Side-chain replacements in a minibinder against a Rhodobacterales alpha/beta hydrolase

Target, an alpha/beta hydrolase from Rhodobacterales (possibly a single domain of the protein): MEPAPFFQEISGGPSNGSAVWTTTRDGIRLRVGYWPAEQDVCGTIFLFPGRTEYIELQGRLARDLVAKGFSVLTIDWRGHGLSQRLLDDPATLHVEAFSDYQKDVDAFLQIATTLGMPKPWFLMANSMGGNIGLRATLQGLPVAACSFTAPMWGIEMSELQRLIASPVAWAACALGHGEAYVPGHDGKNYVSHAPFEGNRITFDSENYGYWVQQARTRPELQTAGSSLKWLRESLGECRRISKLKSPDLPCITFYGDCDEVVDKRAIQQRMAAWSNSEYVELKHAKHALLLERPDVRAAVISRTVERFLET

Starting binder, 68 residues: MTTIDLSSEEMLNLLFSLWANPDDLDDDKFSVEMELRRSDDGDSVTITVDQFDKDGNGTRYTATFPLA

Backbone model:
């Protein structure tokens, strides 16, 4: 395995973190990162990050999970972090087909096997990573249980935007504008330009500052708005997975009651149809639950670990 | 009902404008209805957007997009 850059000085995670390069079957170079647990080994947690996230952003979470005996394996999705960027403007978050992220999952699993990551394996998946993770579990991802934070099983939109989103995205792609930004998006990285006051990510100023400092120190890890093709593809995948039966896996899912990014109803509907599941709504919490206030963050971690140890 | 035939680019601009102004429906000044219809030969899609004011006066915008 070829070593990849890993910015330990910004991650805030255990000092034994590292990264490797891998290549998907369709030729996309990915960065995969890991932190091994060295004492009281309980298995491995796969962290599936959300849109705009990357490996180093997971450092504080990895510290807490490793302290509980879980090795951690995570990824820069195609178009994210130091993984291969997909457009001439590397800041644009783009994908040609949403199923391409499953090729990233396949490459990620090959790395888990090659590294001999301790079993059992578990999934923790955030936002877009929750969409990718649900599809992966339905396709046989070999995990014993899963935990979702604010999963993107639907995108939060106004009533008018809900009516026109699919036509907008489809028409734009049909006219050759699929690589242009979604209206209201641009080439500016969110945490680099949005003040903490009124932000859509977290109520916790310290964790917001952690992301801001990473964005300042390593702008090469950052991404910006989504392309119209990404929107078309994500809406299509949300619609497709809504029609599928839930997995049999033990599951816990969290949603912050102040979340403005993902569709709460899609989450409630999925959880109601998932027989071995628990749904937890967290009060006074925004979208990035694992970067929220310490009490919220601790509740997500402790409840997730309890669920995983019960399997 | 007044009908206005748009180019495909003009329809996309209309849709972007509606996207940017999502609160226009909140004050009951108008409502919007939309339909996508594939042609019988399958070679095109027509997008129809109907806008109605609060008195029920409607304007229909149509545009056709090739699928090739």
């Amino acid at each position: 395995m070829e070593p990849a850059p890993f910015f330990q000085e910004i991650s805030g995670g255990p000092s034994n973190g590292s990264a490797v390069w891998t290549t998907t079957r369709d030729g996309i170079r990915l960065r995969v990162g890991y932190w091994p647990a060295e004492q009281d080994v309980c298995g491995t947690i796969f962290l599936f990050p959300g849109r705009t996230e990357y490996i180093e952003l997971q450092g504080r979470l990895a510290r807490d999970l490793v302290a509980k005996g879980f090795s951690v394996l995570t990824i820069d999705w195609r178009g994210h972090g130091l993984s291969q960027r997909l457009l001439d403007d590397p800041a644009t978050l783009h994908v040609e087909a949403f199923s391409d992220y499953q090729k990233d999952v396949d490459a990620f699993l090959q790395i888990a096997t090659t590294l001999g990551m301790p079993k059992p394996w578990f999934l923790m998946a955030n936002s877009m990573g929750g969409n990718i993770g649900l599809r992966a579990t339905l396709q046989g991802l070999p995990v014993a249980a899963c935990s979702f934070t604010a999963p993107m099983w639907g995108i939060e939109m106004s009533e008018l935007q809900r009516l026109i989103a699919s036509p907008v995205a489809w028409a734009a792609c049909a006219l050759g504008h699929g690589e242009a930004y979604v209206p209201g998006h641009d080439g500016k990285n969110y945490v680099s330009h949005a003040p903490f006051e009124g932000n859509r990510i977290t109520f916790d100023s310290e964790n917001y500052g952690y992301w801001v400092q990473q964005a300042r120190t390593r702008p090469e890890l950052q991404t910006a708005g989504s392309s119209l093709k990404w929107l078309r593809e994500s809406l299509g995948e949300c619609r497709r997975i809504s029609k599928l039966k839930s997995p049999d896996l033990p599951c816990i899912t969290f949603y912050g009651d102040c979340d403005e990014v993902v569709d709460k109803r899609a989450i409630q509907q999925r959880m109601a149809a998932w027989s071995n599941s628990e749904y937890v709504e967290l009060k006074h919490a925004k979208h990035a639950l694992l970067l929220e206030r310490p009490d919220v963050r601790a509740a997500v971690i402790s409840r997730t670990v309890e669920r995983f140890l019960e399997t | 009902m007044t009908t206005i035939d748009l180019s495909s680019e003009e329809m996309l601009n209309l849709l972007f404008s509606l996207w940017a102004n999502p609160d226009d429906l909140d004050d009951d000044k108008f409502s919007v209805e939309m339909e996508l219809r594939r042609s019988d030969d399958g070679d095109s899609v027509t997008i129809t957007v109907d806008q109605f004011d609060k008195d029920g006066n409607g304007t229909r915008y149509t545009a056709t997009f090739p699928l090739a």

The site is a largely hydrophobic, helical stretch of the target from Leu160 to Leu175, bordered by the loop residues Met157, His177, Val182 and Pro183, with Leu228 and Leu231 nearby. The binder lays its first helix along this stretch, while its strands cover target Leu163, Pro167 and Trp170. Every structure and outcome here is computed, and no binding has been measured. Each mutant is made from, and compared with, the best design so far, called the parent sequence.

Ser8→Pro/Trp19→Tyr is predicted to stabilize the complex. Both positions lie in the binder's first helix. Pro8 rests on target Leu175, as serine did, with a less polar side chain. Tyr19 keeps the backbone hydrogen bond to target Gln161 and the packing against Gln161, Ile164, Ala165, Val182 and Pro183. It gives up tryptophan's contacts with Met157 and Leu231 and its hydrogen bond to the Pro183 backbone. A smaller ring may sit more comfortably here, although the gain could come from either replacement. Both enter the parent sequence.

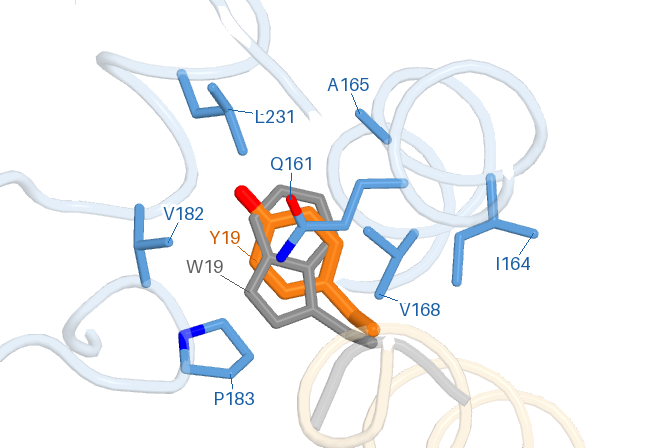
Trp19→Tyr near Gln161, Ile164, Val182 and Pro183, with the old side chain in gray, the new one in orange and target residues in blue. Dashes in these pictures mark polar contacts in a single prediction; only those that persist from model to model count as bonds in the text.

With Phe16→Trp, the prediction is essentially unchanged. The larger ring, also in the first helix, still touches target Pro183 and Leu228 but leaves Val168. Binder Tyr19 picks up Val168, and binder Leu15 gains Ile164 and Pro167. The packing seems to be redistributed without net benefit, and Phe16 stays.

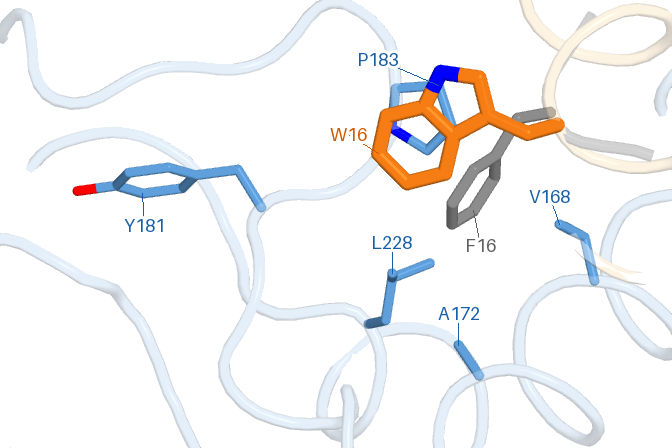
Phe16→Trp among target Val168, Ala172, Pro183 and Leu228.

The predicted effect of Tyr19→Met is negative. Methionine preserves the backbone hydrogen bond to target Gln161, contacts Ile164, Ala165 and Pro183, and adds Val168, but it no longer packs against Gln161 or Val182. A flexible chain probably spans the space between the target's helix and loop less well than a flat, rigid ring. Tyrosine is retained.

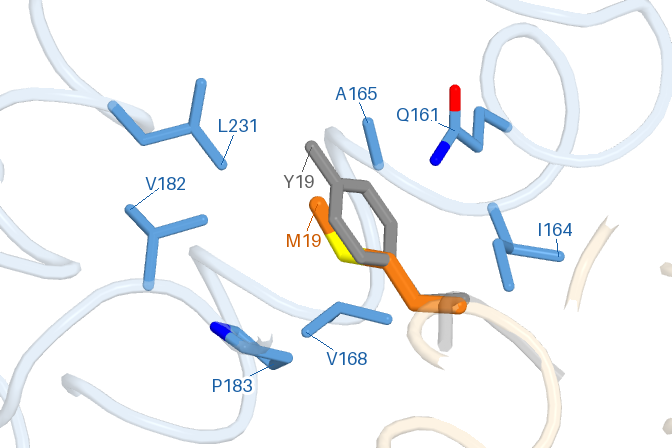
Tyr19→Met with target Gln161, Ile164, Val168, Val182 and Pro183.

Val45→Phe/Phe65→Asp comes out far behind in the prediction, with no reliable placement of the binder. In the parent sequence these residues, on the third and fourth strands, both lie against target Trp170, and Phe65 also covers Ala171 and Leu175. Aspartate would bring a charge onto this nonpolar surface, while phenylalanine at 45 could crowd it. Either might be responsible, and neither is kept.

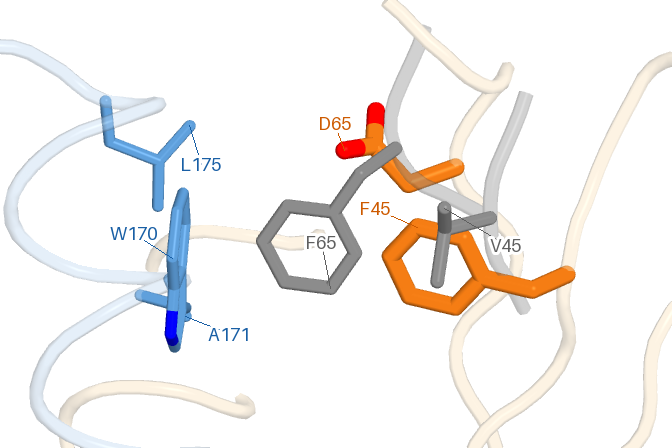
Val45→Phe/Phe65→Asp beside target Trp170, Ala171 and Leu175.

For Leu18→Asn/Val45→Ser, the modelled interface deteriorates severely and the binder's position becomes uncertain. Leu18, in the first helix, had been touching target Leu160, and Val45 had been touching Trp170. Polar side chains at both positions plausibly weaken hydrophobic packing in separate parts of the site, though their shares cannot be told apart. The mutant is dropped.

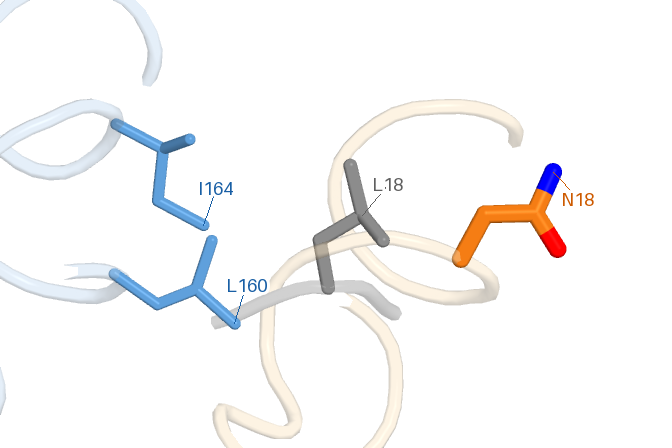
Leu18→Asn near target Leu160 and Ile164.

Pro8→Ser/Leu18→Lys is predicted to destabilize the complex strongly, and no trustworthy bound arrangement emerges. The original residues contact target Leu175 and Leu160, respectively. Serine at 8 was compatible with an interface in the starting binder, so suspicion falls more on the charged lysine facing a hydrophobic surface. That is an inference, since Lys18 is not tested alone. The parent sequence stands.

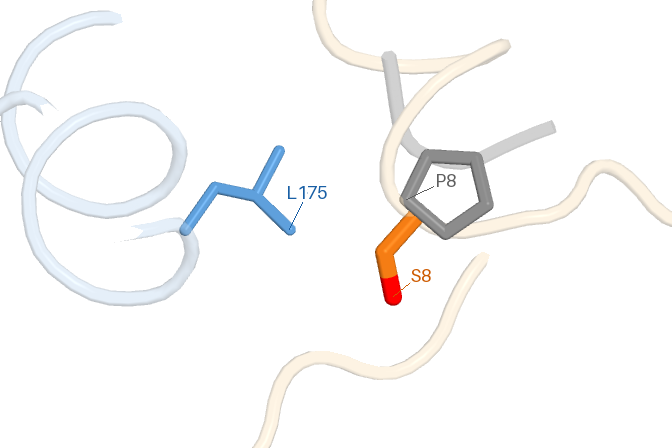
Pro8→Ser next to target Leu175.

Glu9→Leu/Leu12→Gly has a large negative predicted effect, leaving the model unsure where the binder sits. In the parent's first helix, Glu9 packs against target Leu175 and hydrogen-bonds to His177, while Leu12 nestles among Ala171, Ala172, Leu175 and His177. Leucine cannot supply that side-chain hydrogen bond, and glycine both removes the packing side chain and tends to loosen a helix. Any of these could contribute, and both replacements are discarded.

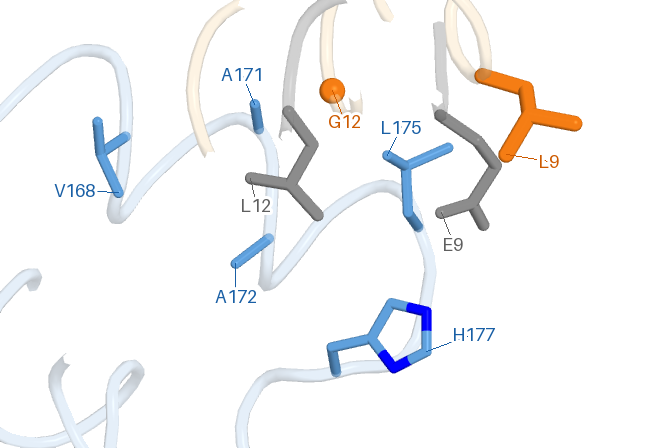
Glu9→Leu/Leu12→Gly facing target Ala171, Ala172, Leu175 and His177.

The modelled interface improves with Leu36→Met/Gln51→Ile. On the second strand, Leu36 touched only target Pro167, whereas the longer methionine also reaches Trp170, and its sulfur-containing chain is well suited to lie against an aromatic ring. Position 51, on the third strand, has no consistent target contact before or after, although isoleucine generally favors strands. Elsewhere, binder Phe16 gains Ala172, Tyr19 gains Val168, and Met34 loses Ile164. The new Trp170 contact is an attractive explanation, but the replacements are not separated. Both are carried forward.

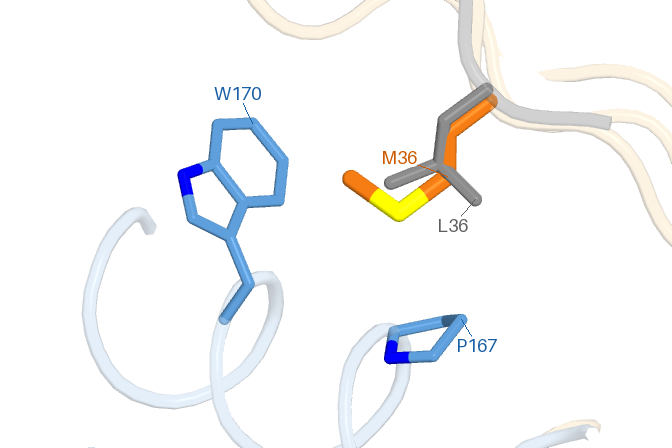
Leu36→Met beside target Pro167 and Trp170.

Met11→Thr comes out behind in the prediction. Neither side chain at this first-helix position stays in contact with the target, and the only contact change is that binder Met34 regains Ile164. The contacts therefore do not explain the loss. Threonine's poorer fit to helices, or altered packing inside the binder, might. Met11 remains.

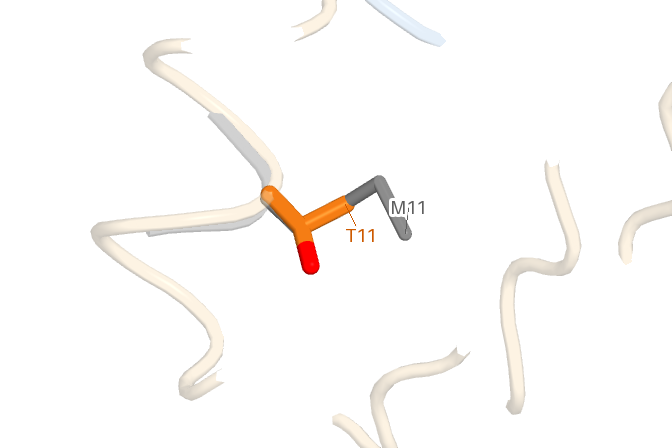
Met11→Thr, with no target residue close enough to be drawn.

Leu15→Trp/Tyr19→Trp is predicted to destabilize the complex. Trp15 extends leucine's contact with target Val168 to include Ile164 and Pro167. Trp19 recovers the hydrogen bond to the Pro183 backbone, but loses Val168 and the backbone hydrogen bond to Gln161. Further along the same helix, binder Leu12 loses Ala171 and His177, and Phe16 loses Ala172. Together the bulky rings may shift the helix out of its seat, so that local gains cost contacts elsewhere. The pair is not adopted.

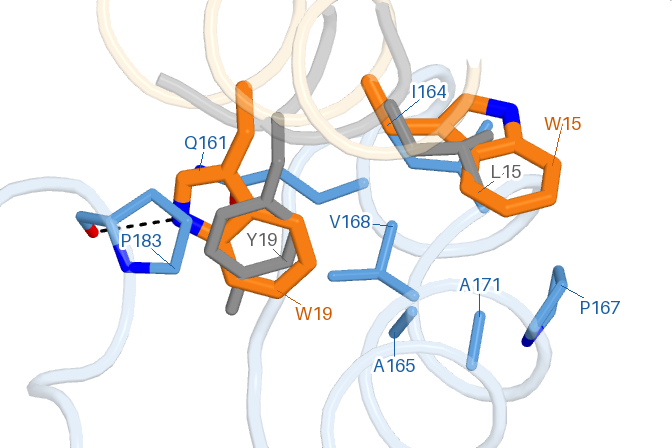
Leu15→Trp/Tyr19→Trp with target Gln161, Ile164, Pro167, Val168 and Pro183.

Asp26→Met makes no appreciable difference to the prediction. This loop position has no lasting target contact with either side chain. The contact with target Leu160 simply passes from binder Leu25 to Pro22. The added hydrophobic group appears to find no partner, and the parent sequence keeps aspartate.

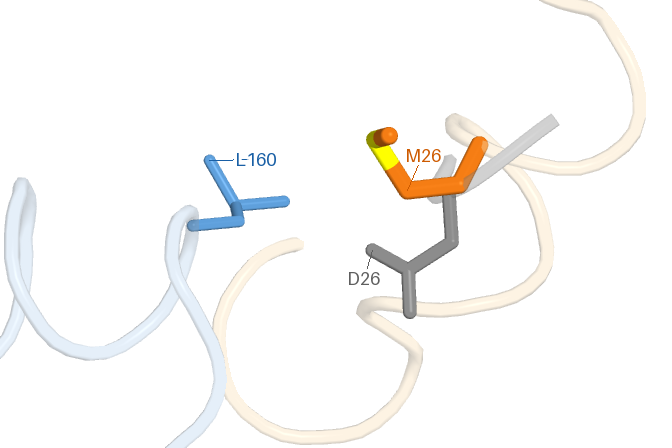
Asp26→Met near target Leu160.

Tyr19→Phe comes out about level with the parent sequence in the prediction. Phenylalanine keeps all of tyrosine's packing partners and the backbone hydrogen bond to target Gln161, and it also touches Met157. Set beside the methionine result, this suggests that the ring matters and the hydroxyl adds little. With no clear gain, Tyr19 is left in place.

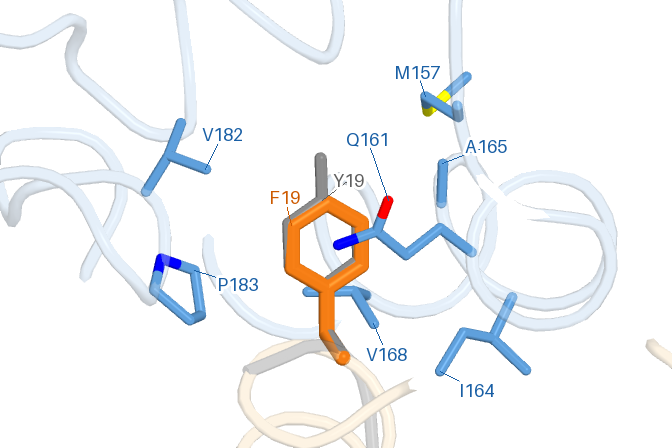
Tyr19→Phe among target Met157, Gln161, Ile164, Val168, Val182 and Pro183.

For Phe16→Lys, the predicted effect is positive. Phenylalanine packed against target Val168, Ala172, Pro183 and Leu228, while lysine retains only Pro183. Nearby, binder Leu18 gains Ile164. No salt bridge or hydrogen bond appears for the lysine, so the contacts do not readily account for the gain. One possibility is that a slender chain, with its charged tip free to reach solvent, lets the helix settle better than either phenylalanine or tryptophan does. Lys16 joins the parent sequence.

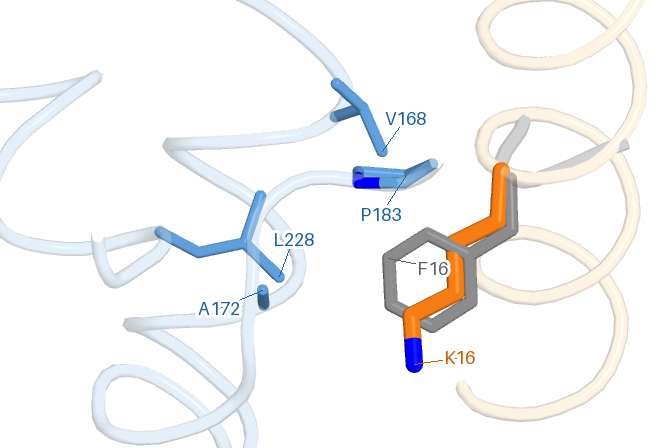
Phe16→Lys with target Val168, Ala172, Pro183 and Leu228.

Asn21→His leaves the modelled interface much as it was. The residue sits in the loop after the first helix, and neither asparagine nor histidine engages the target steadily. Exchanging polar groups here seems to matter little, and Asn21 stays.

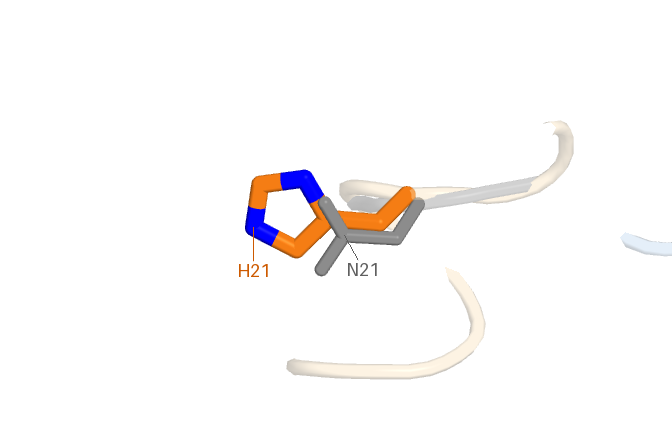
Asn21→His, with no target residue near enough to show.

The predicted effect of Ala68→Pro is neutral. This is the binder's C-terminal residue, and it forms no persistent target contact in either form. Stiffening the chain end offers no evident benefit, so alanine is retained.

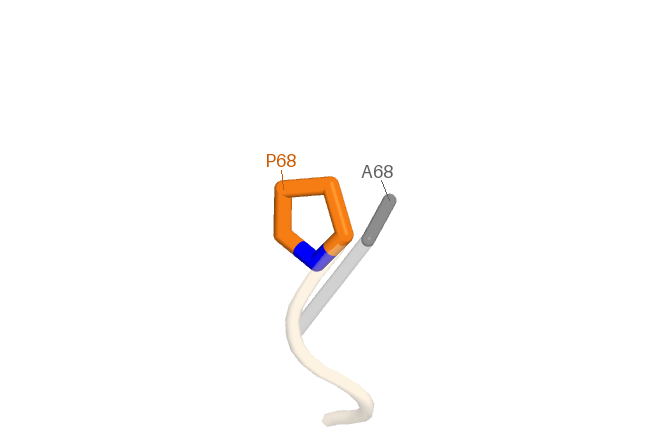
Ala68→Pro, with no target residue within drawing range.

Asp26→Met/Met34→Ala is predicted neither to stabilize nor to destabilize the complex noticeably. Position 26 again has no regular contact with the target. On the second strand, Met34 touched target Leu163 and Pro167, and alanine keeps only Leu163. Binder Ile47 now reaches Pro167, which may compensate for the shortened side chain. The parent sequence is unchanged.

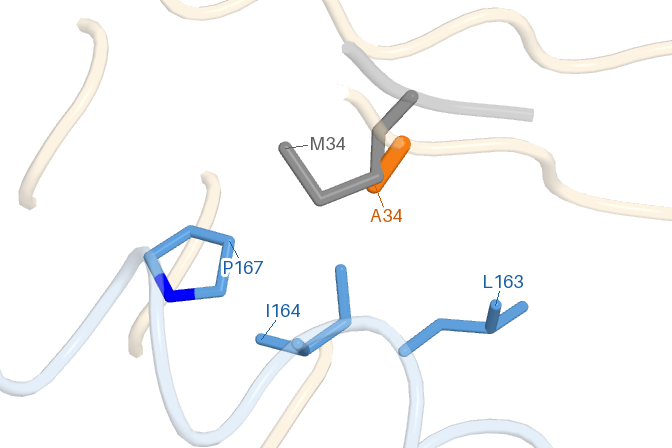
Met34→Ala beside target Leu163, Ile164 and Pro167.

Met34→Ala alone also roughly ties with the parent sequence in the prediction. Alanine only grazes target Leu163 and Ile164, but binder Ile47 again picks up Pro167, and Met36 gains Ser166. Neighboring side chains appear able to cover for the missing methionine, which would make position 34 a forgiving part of the sheet. Met34 is kept.

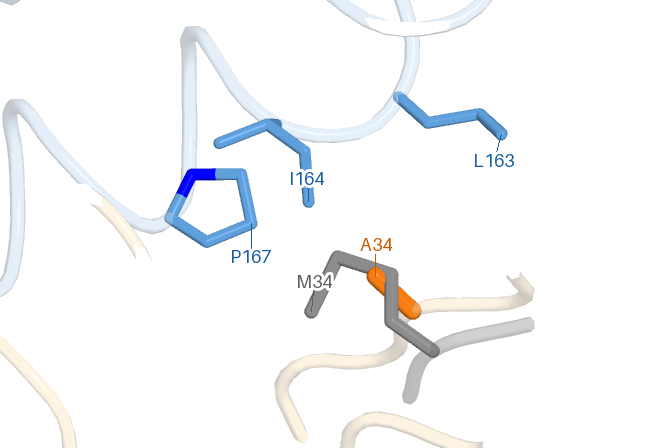
Met34→Ala as a single replacement, with target Leu163, Ile164 and Pro167.

The best design overall carries Ser8→Pro/Phe16→Lys/Trp19→Tyr/Leu36→Met/Gln51→Ile. It comes out far ahead of the starting binder in the prediction, and its interface is modelled with confidence.

Final binder: MTTIDLSPEEMLNLLKSLYANPDDLDDDKFSVEMEMRRSDDGDSVTITVDIFDKDGNGTRYTATFPLA

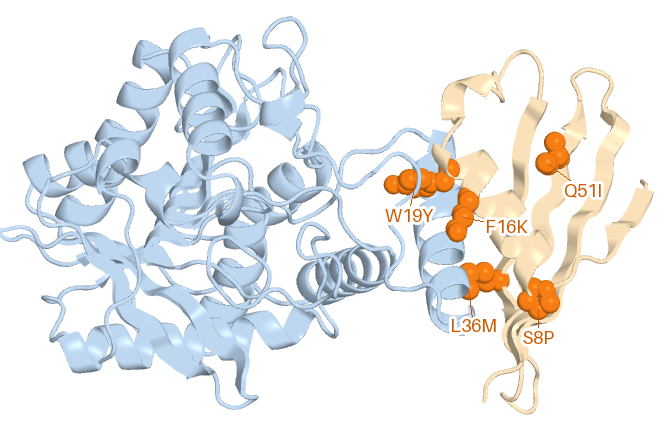
The whole final complex, with the target in pale blue, the binder in pale orange and the side chains that differ from the start as orange spheres.

Against this target, the predictions favor a mostly hydrophobic face shared between a helix and a sheet. On the binder's helix, position 19 does well with a tyrosine or phenylalanine ring between target Gln161, Ile164 and the Val182–Pro183 loop, and less well with methionine. Leucines at 12, 15 and 18 follow the target's helical surface from Leu175 back to Ile164. Pro8 and Glu9 meet Leu175, with Glu9 hydrogen-bonded to His177. Position 16 favors lysine over phenylalanine or tryptophan, despite covering less of the target. On the sheet, the favored arrangement surrounds target Trp170 with nonpolar Met36, Val45, Ile47 and Phe65, joined by Leu67 from the tail.

The predictions argue against polar or charged residues at 18 and around Trp170, against removing the Glu9 and Leu12 side-chain contacts, and against tryptophans at both 15 and 19. All of these warnings come from paired replacements, so they do not convict any one residue. Threonine at 11 is disfavored even without a target contact, whereas the replacements tried at 21, 26, 34 and 68 have little predicted effect.